Fitting a Minibinder to the Helices of FlgN

A helical protein surface poses an awkward chemical problem. Its oily side chains lie among charged and polar ones, so a partner must shield the former from water without stranding the latter. The target here is FlgN from Posidoniimonas, possibly just one domain of it, and the binder has 73 residues. All the structures and outcomes below are computed, and none has been measured.

Target sequence: MDIATAEPTGLQETPEWGDRIAGLLSELMQTQRELLSLLSKKRELVAARDSDGLNQLHADEAKLVARLQGCCQQRQRLLDEAEGVGMPSRSLETLAGALPSESRQRLRPDIRDARRQSRLLQHQSLANWVLVQRSLLHLSQMTEIIATGGRMRPTYGKESPTAKGGTLVDQAV

Starting binder: SNEEFKKIIKAQEKVYKEFMKEIDEVEEEEDDDDEDKDKKDIKKEKKEKLMMRALAEFDKLFIKLIELRTKLV

Folding the sequences together gives this model.
């Protein structure tokens, strides 16, 4: 019907690519920064074994995960639009590479920083996962020792009853 | 891909929803005597173990999500 004349459609679908990419990268990096802060808080709570604190952190984490999903959707829409007008659409970086020099220069640090933050997130999420795995192993070993009466029975539990006296004698170890 | 990213996000949400359900069940466990210190300690230990299990599953999925992040740029 109204293909070429849909000026709001045609003209509004070829906006300043640099501004759209910058806005998306800004939201992505803000989300990444908040996730990094959350992972740091999570490590502290795991180390403190603060299960109530970890439970309270879940709502914040769910919100940040939803924001990442929004970033994915925005990225895909942007790249689909770029493909529709014959621009490079393999990635935000390749699309940015096809822009005028001023836009490329502006976006270059944002692209670099977004990648750096992604690698840091990967490192921190793996570190958290390792910490949680070690904590689970520790809890499982403690539970098994208590149930079996084995390696978990340090002198503490037995030594207390010696206060009943009399038997004294063999505090020798 | 965006669809793989969405699937991981949905899987994370499912893990947390199942965790919340299990925590509620522990909280609803019979506590005939809230003053029973041993029973209170056992309840706390159960919640800690559940929390660590859920975090392990969530963090495993989160690692995959972050690996996909290099594709967002």
């Amino acid at each position: 019907m109204d293909i070429a004349t849909a000026e709001p459609t045609g003209l509004q679908e070829t906006p300043e690519w640099g501004d759209r990419i910058a806005g998306l990268l800004s939201e992505l990096m803000q989300t990444q920064r908040e996730l990094l802060s959350l992972l740091s808080k999570k490590r502290e709570l795991v180390a403190a074994r603060d299960s109530d604190g970890l439970n309270q952190l879940h709502a914040d984490e769910a919100k940040l995960v939803a924001r990442l999903q929004g970033c994915c959707q925005q990225r895909q829409r942007l790249l689909d639009e770029a493909e529709g007008v014959g621009m490079p659409s393999r990635s935000l970086e390749t699309l940015a590479g096809a822009l005028p020099s001023e836009s490329r220069q502006r976006l270059r640090p944002d692209i670099r920083d977004a990648r750096r933050q992604s690698r840091l997130l990967q490192h921190q999420s793996l570190a958290n996962w390792v910490l949680v795995q070690r904590s689970l192993l520790h809890l499982s070993q403690m539970t098994e020792i208590i149930a079996t009466g084995g390696r978990m029975r340090p002198t503490y539990g037995k030594e207390s009853p010696t206060a009943k006296g009399g038997t004294l004698v063999d505090q020798a170890v | 891909s965006n669809e793989e990213f969405k699937k991981i996000i949905k899987a994370q949400e499912k893990v947390y929803k199942e965790f919340m359900k299990e925590i509620d069940e522990v909280e609803e466990e019979e506590d005939d005597d809230d003053e029973d210190k041993d029973k209170k300690d056992i309840k706390k230990e159960k919640k800690e173990k559940l929390m660590m299990r859920a975090l392990a599953e969530f963090d495993k999925l989160f690692i995959k999500l972050i690996e996909l992040r290099t594709k967002l740029v």

Each round applies changes to the working design, the best one so far, and is compared with it.

Problem 1. The starting binder has no reliably modelled position on the target, so its old contacts are unknown. Would Gln12 to Arg in its first helix, with Met52 to Phe in its second, make it better?

Solution. Probably yes, by a wide margin, and both changes enter the working design. Arg12 forms a salt bridge with target Glu61, while Phe52 settles against target Val46, Leu54, Ser135, Leu136 and Leu139. A charge pair and a ring in an oily patch plausibly anchor both helices, though this round cannot divide the credit.

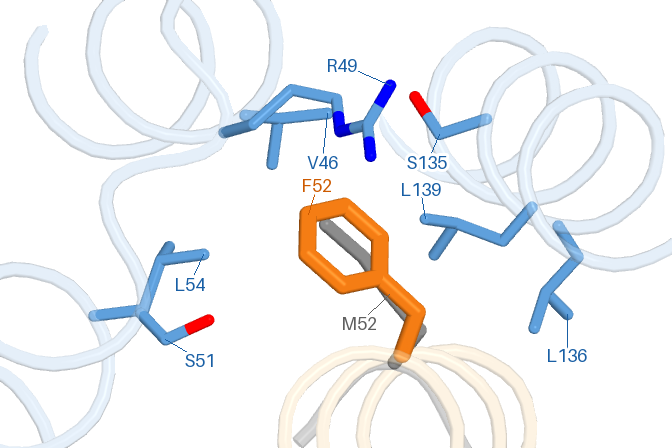
Binder Met52 to Phe near target Val46, Leu54, Leu136 and Leu139, with the old side chain gray, the new one orange and target residues blue. Here and below, any dashes link polar atoms that lie close in one sampled model; the text counts only contacts that most of the models share.

Problem 2. In the binder's second helix, Lys49 rests against target Ser140, and Lys64 has no lasting contact. Do Lys49 to Asn and Lys64 to Tyr damage the interface?

Solution. Yes, binding likely suffers, so neither is kept. Asn49 hydrogen-bonds to Ser140, and Tyr64 finds no steady partner. The contacts leave the loss unexplained, although asparagine generally suits a helix less well than lysine.

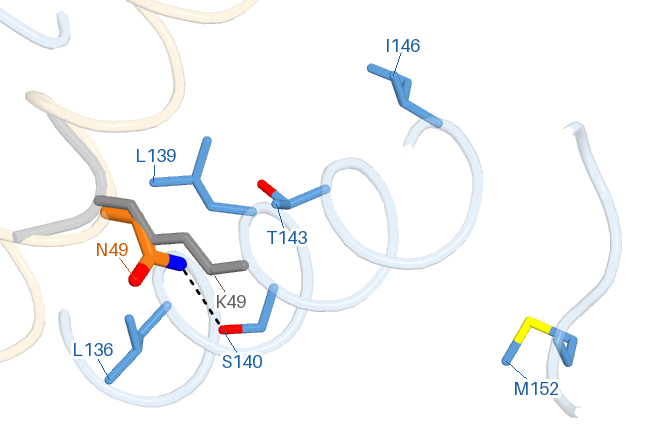
Binder Lys49 to Asn near target Leu136, Leu139, Ser140 and Thr143.

Problem 3. Binder Phe5, in the first helix, lies against target Leu68, Gln69 and Cys72, while Phe52 occupies the patch around target Leu136. Are Phe5 to Lys and Phe52 to Leu bad news for binding?

Solution. Yes, predicted binding falls sharply, and both are dropped. The binder no longer has a dependable placement. Putting a charge against Leu68 and shrinking the side chain at 52 may loosen two separate footholds, but either could dominate.

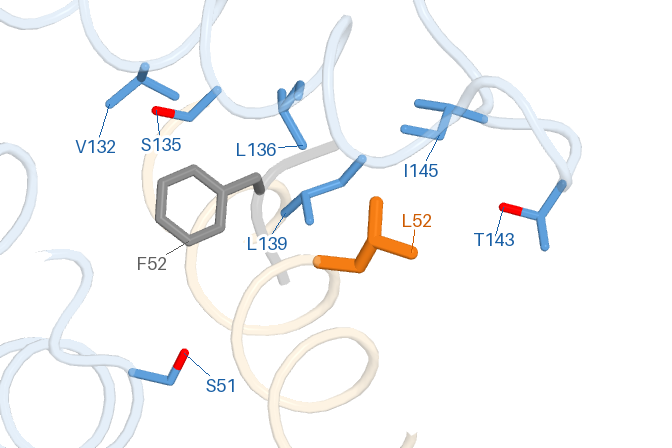
Binder Phe52 to Leu near target Val132, Ser135, Leu136 and Leu139.

Problem 4. Binder Leu65, in the second helix, touches target Val65. Should the Leu65 to Met variant bind worse than the working design?

Solution. Yes, it is expected to bind worse, and leucine stays. Met65 reaches both Val65 and Leu68 of the target, while binder Phe58 loses touch with target Glu61. Methionine's flexible chain may cost more to hold in place than the extra contact repays.

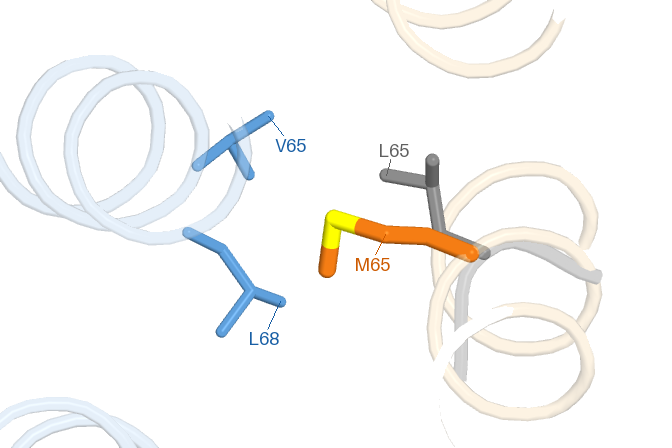
Binder Leu65 to Met beside target Val65 and Leu68.

Problem 5. Binder Glu13, in the first helix, makes no persistent contact with the target. Would Glu13 to Asp improve the binder?

Solution. Probably not; it looks about unchanged and is not adopted. Asp13 keeps the charge and also lacks a partner, which likely explains the tolerance. Among small shifts elsewhere, binder Phe58 again leaves target Glu61, so that loss alone is a poor explanation for round 4.

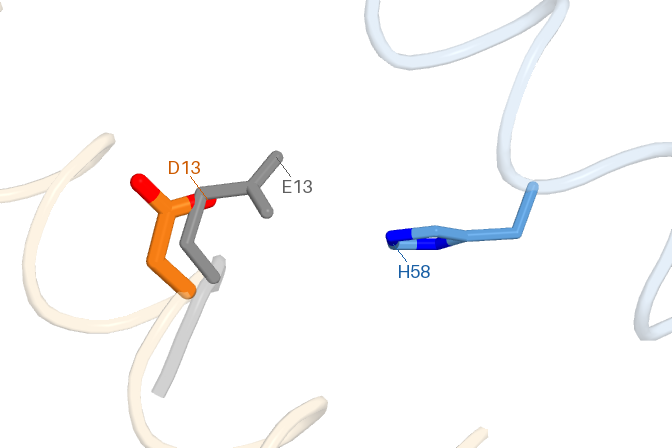
Binder Glu13 to Asp near target His58.

Problem 6. Binder Phe52 contacts target Val46, Leu54, Ser135, Leu136 and Leu139. Does returning Phe52 to Met, with Arg12 still present, harm the interface?

Solution. Yes, binding likely weakens, and phenylalanine stays. Met52 occupies much the same patch, trading Leu54 for Val132. This single change shows that Phe52 contributes in its own right, probably because a broad, rigid ring fills the space better than a slender chain.

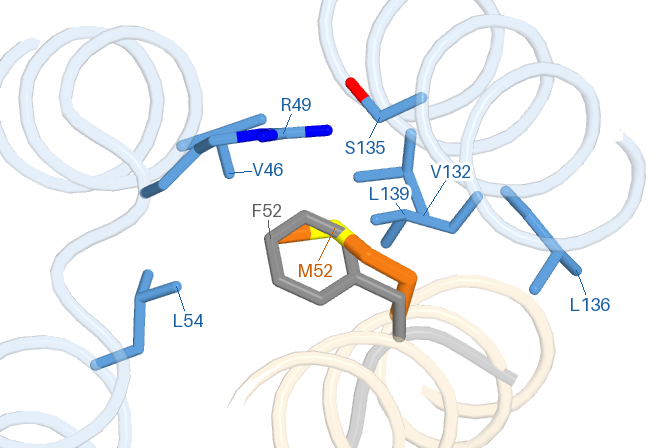
Binder Phe52 to Met among target Val46, Leu54, Val132, Leu136 and Leu139.

Problem 7. Binder Ile9, in the first helix, meets target Val65 and Gln69, and Ile66, in the second, meets target Leu121 and Gln122. Are Ile9 to Gln and Ile66 to Tyr bad news?

Solution. Yes, modelled binding declines, and both are discarded. Gln9 now leans on and hydrogen-bonds to target Trp129, while Tyr66 has no steady contact. Binder residues 49, 53 and 56 also lose contacts. A polar amide and a bulky ring seem to be poor substitutes for compact oily groups here, though their effects are not separated.

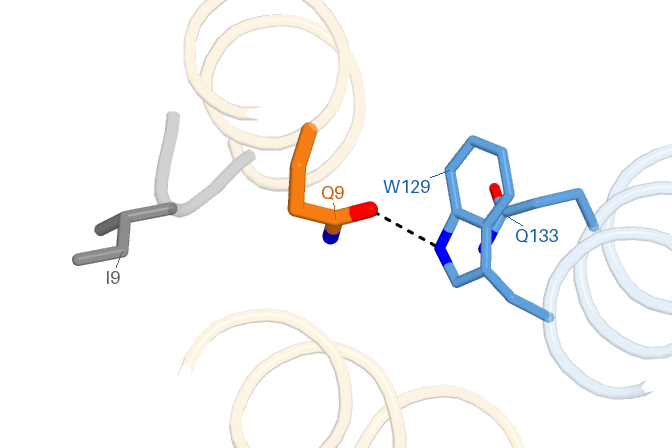
Binder Ile9 to Gln near target Trp129 and Gln133, with the old binder overlaid on the new pose.

Problem 8. In the second helix, binder Glu48 forms a salt bridge with target Arg49 and touches Leu139, while Glu67 only grazes target Gln122. Should a variant with Glu48 to Pro and Glu67 to Leu bind worse than the working design?

Solution. Yes, it is predicted to be worse and is set aside. Pro48 only brushes target Ser51 and Leu139, while Leu67 sits more closely against Gln122. The missing salt bridge or proline's constrained backbone could be responsible, but Leu67 cannot be cleared.

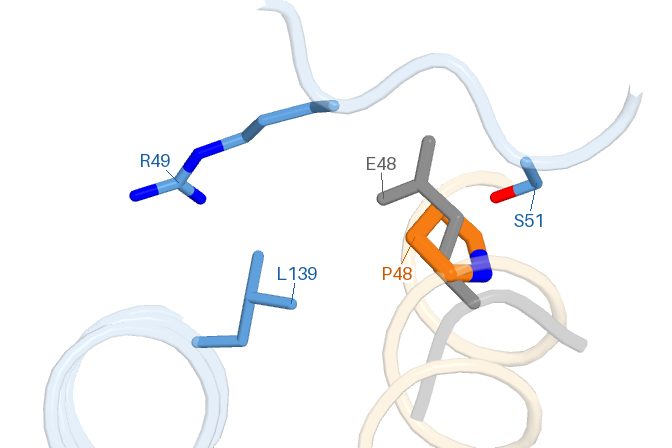
Binder Glu48 to Pro near target Arg49, Ser51 and Leu139.

Problem 9. Binder Ile66 rests on target Leu121 and Gln122, and Glu67 skims Gln122. Would Ile66 to Leu with Glu67 to Met make the binder better?

Solution. Probably not; the prediction is about level, and the working design stands. Leu66 keeps both partners, and Met67 remains on the fringe. Unlike tyrosine, leucine matches isoleucine's size and oily character, which may be what position 66 needs.

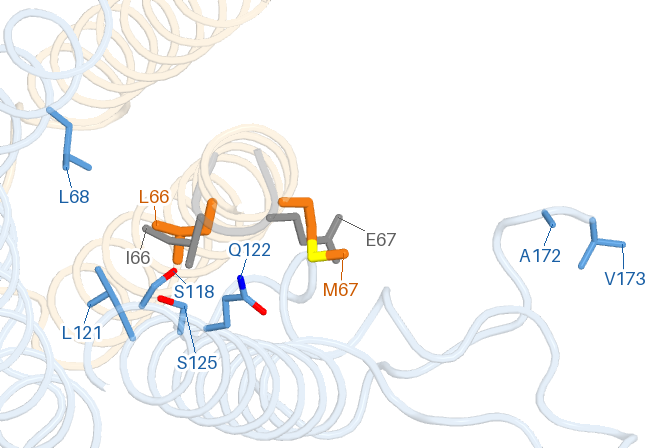
Binder Ile66 to Leu and Glu67 to Met near target Ser118, Leu121, Gln122 and Ser125.

Problem 10. Binder Lys60, in the second helix, makes only glancing contact with target Trp129. Does Lys60 to Phe damage the interface?

Solution. No, it likely benefits binding, and Phe60 joins the working design. Its ring lies against Trp129, presumably covering that broad aromatic surface better than a mobile, charged chain. Binder Thr70 also gains contact with target Gln122, and Lys71 gains a backbone hydrogen bond to target Arg75.

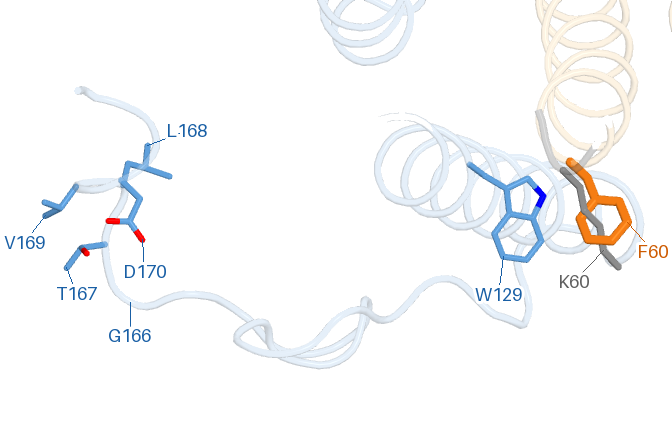
Binder Lys60 to Phe beside target Trp129, Leu168 and Val169.

Problem 11. Binder Phe60 covers target Trp129, and Lys71, late in the second helix, has that backbone bond to target Arg75. Are Phe60 to Ile and Lys71 to Glu bad news?

Solution. Yes, computed binding drops steeply, and both are rejected. Ile60 still touches Trp129, but Glu71 scarcely reaches Arg75 and forms no salt bridge despite its opposite charge. Binder Ile63 loses Trp129, and Thr70 loses Gln122. Removing the ring may unsettle this stretch, although Glu71 could share the blame.

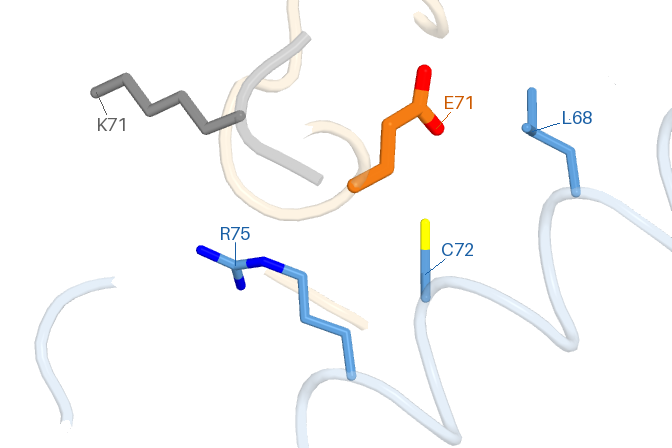
Binder Lys71 to Glu near target Leu68, Cys72 and Arg75, with the old binder overlaid on the new pose.

Problem 12. Binder Ile63, in the second helix, contacts target Ser125, Leu126 and Trp129, and Ile66 contacts Leu121 and Gln122. Should Ile63 to Ser with Ile66 to Gln bind worse than the working design?

Solution. Yes, far worse by prediction, so both isoleucines stay. Neither new residue holds a contact, the binder shifts, and its Arg12 loses the salt bridge to target Glu61. Polar side chains probably give up the burial of oily surface that holds this face in place.

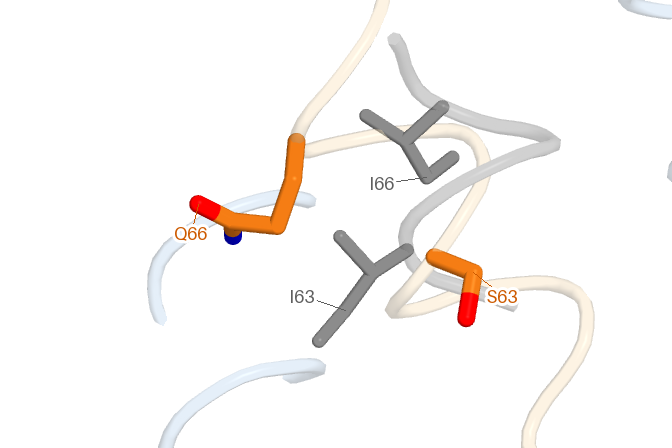
Binder Ile63 to Ser and Ile66 to Gln, with the old binder overlaid on the new pose and no target residue close enough to draw.

Problem 13. Binder Leu55, within the second helix, sits against target Lys42, Leu54 and Val132. Would Leu55 to Pro make the binder better?

Solution. Probably not; it looks far worse, and leucine is retained. The binder docks differently, with Pro55 against target Leu121 and Ser125. Proline lacks the backbone NH that a helix needs, so it likely distorts the main binding helix as well as removing leucine's contacts.

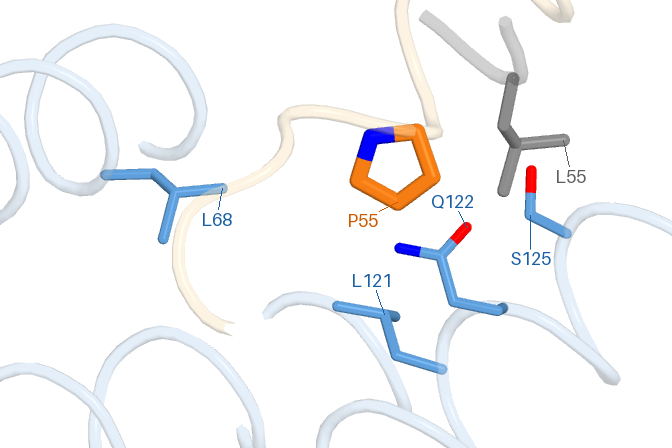
Binder Leu55 to Pro near target Leu68, Leu121, Gln122 and Ser125, with the old binder overlaid on the new pose.

Problem 14. In the second helix, binder Ala56 has a backbone hydrogen bond to target Trp129, and Arg69 just brushes target Cys72. Do Ala56 to Asn and Arg69 to Ile harm the interface?

Solution. No, binding likely improves, and both enter the working design. Asn56 keeps the backbone bond, adds another hydrogen bond to Trp129 and touches target Leu136. Ile69 rests on target Leu68, an oily neighbor that plausibly suits it better than arginine. Either change could supply the gain.

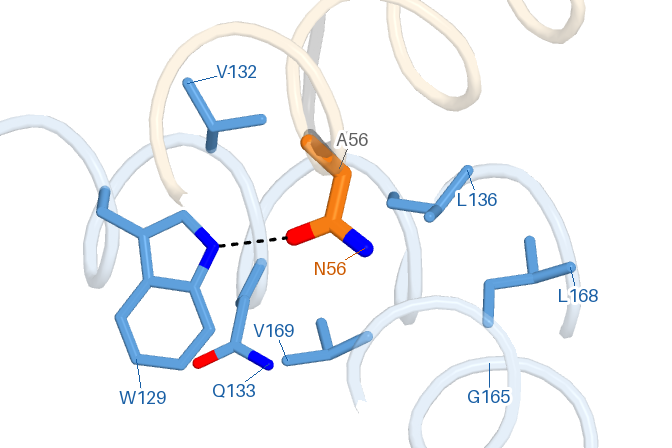
Binder Ala56 to Asn near target Trp129, Val132, Gln133 and Leu136.

Problem 15. Binder Ile63 touches target Ser125, Leu126 and Trp129. Is Ile63 to Val bad news for binding?

Solution. No, the predicted effect is about neutral, and Ile63 stays. Val63 loses Trp129 but keeps the other two partners, suggesting that a smaller side chain suffices if it remains oily. The salt bridge from binder Glu48 to target Arg49 also disappears, which casts doubt on its importance in round 8.

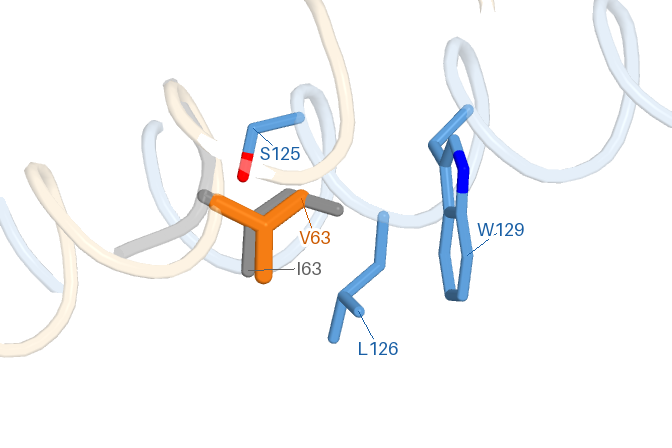
Binder Ile63 to Val beside target Ser125, Leu126 and Trp129.

Problem 16. Binder Asn56 hydrogen-bonds to target Trp129 and touches Leu136. Leu72, ending the second helix, meets target Cys72 and Arg75, with a backbone bond to the latter. Should Asn56 to Ala with Leu72 to Phe bind worse than the working design?

Solution. No, it should bind about the same, and neither change is adopted. Ala56 keeps only the backbone bond. Phe72 retains leucine's contacts and adds target Leu24, Leu25, Leu28, Cys71 and Leu92. The ring may offset the loss of asparagine, or both changes may matter little.

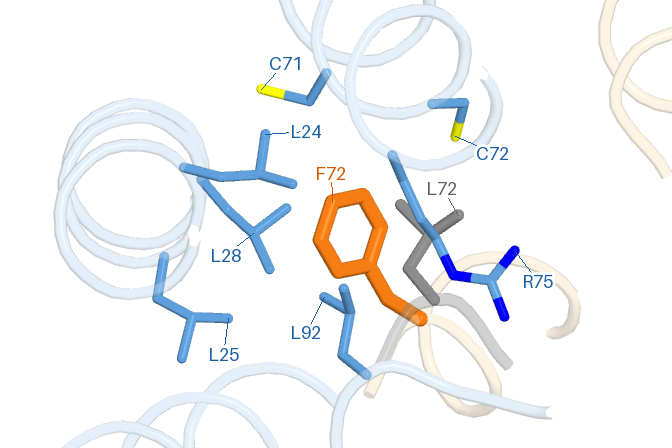
Binder Leu72 to Phe among target Leu24, Leu25, Leu28, Cys72, Arg75 and Leu92.

The best design overall comes from round 14 and carries Arg12, Phe52, Asn56, Phe60 and Ile69. It is predicted to bind far better than the start, with a confidently modelled interface.

Final binder: SNEEFKKIIKAREKVYKEFMKEIDEVEEEEDDDDEDKDKKDIKKEKKEKLMFRALNEFDFLFIKLIELITKLV

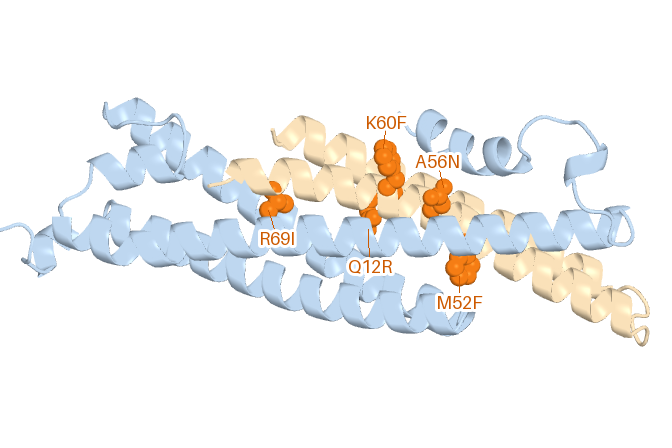
The whole final complex, with the target pale blue, the binder pale orange and side chains that differ from the start as orange spheres.

For this target, the predictions favor an unbroken second helix with an oily face. The clearest preferences are phenylalanine at binder position 52, against target Val46, Leu136 and Leu139, and at 60, against target Trp129. Leucine is preferred to proline at 55 and to methionine at 65. Positions 63 and 66 appear to need compact hydrophobic side chains, with valine tolerated at 63 and leucine at 66. Binder Phe62, never varied, extends this face over target Leu35, Leu39 and Val65.

Paired changes give more tentative support to Phe5 and Ile9 near target Gln69, Arg12 opposite target Glu61, Asn56 beside target Trp129 and Ile69 on target Leu68. The predictions argue against proline within the binding helix, polar replacements on the oily face, and giving up the rings at 52 and 60. They also caution against trusting an added contact alone, since several variants gain one without any rise in predicted binding.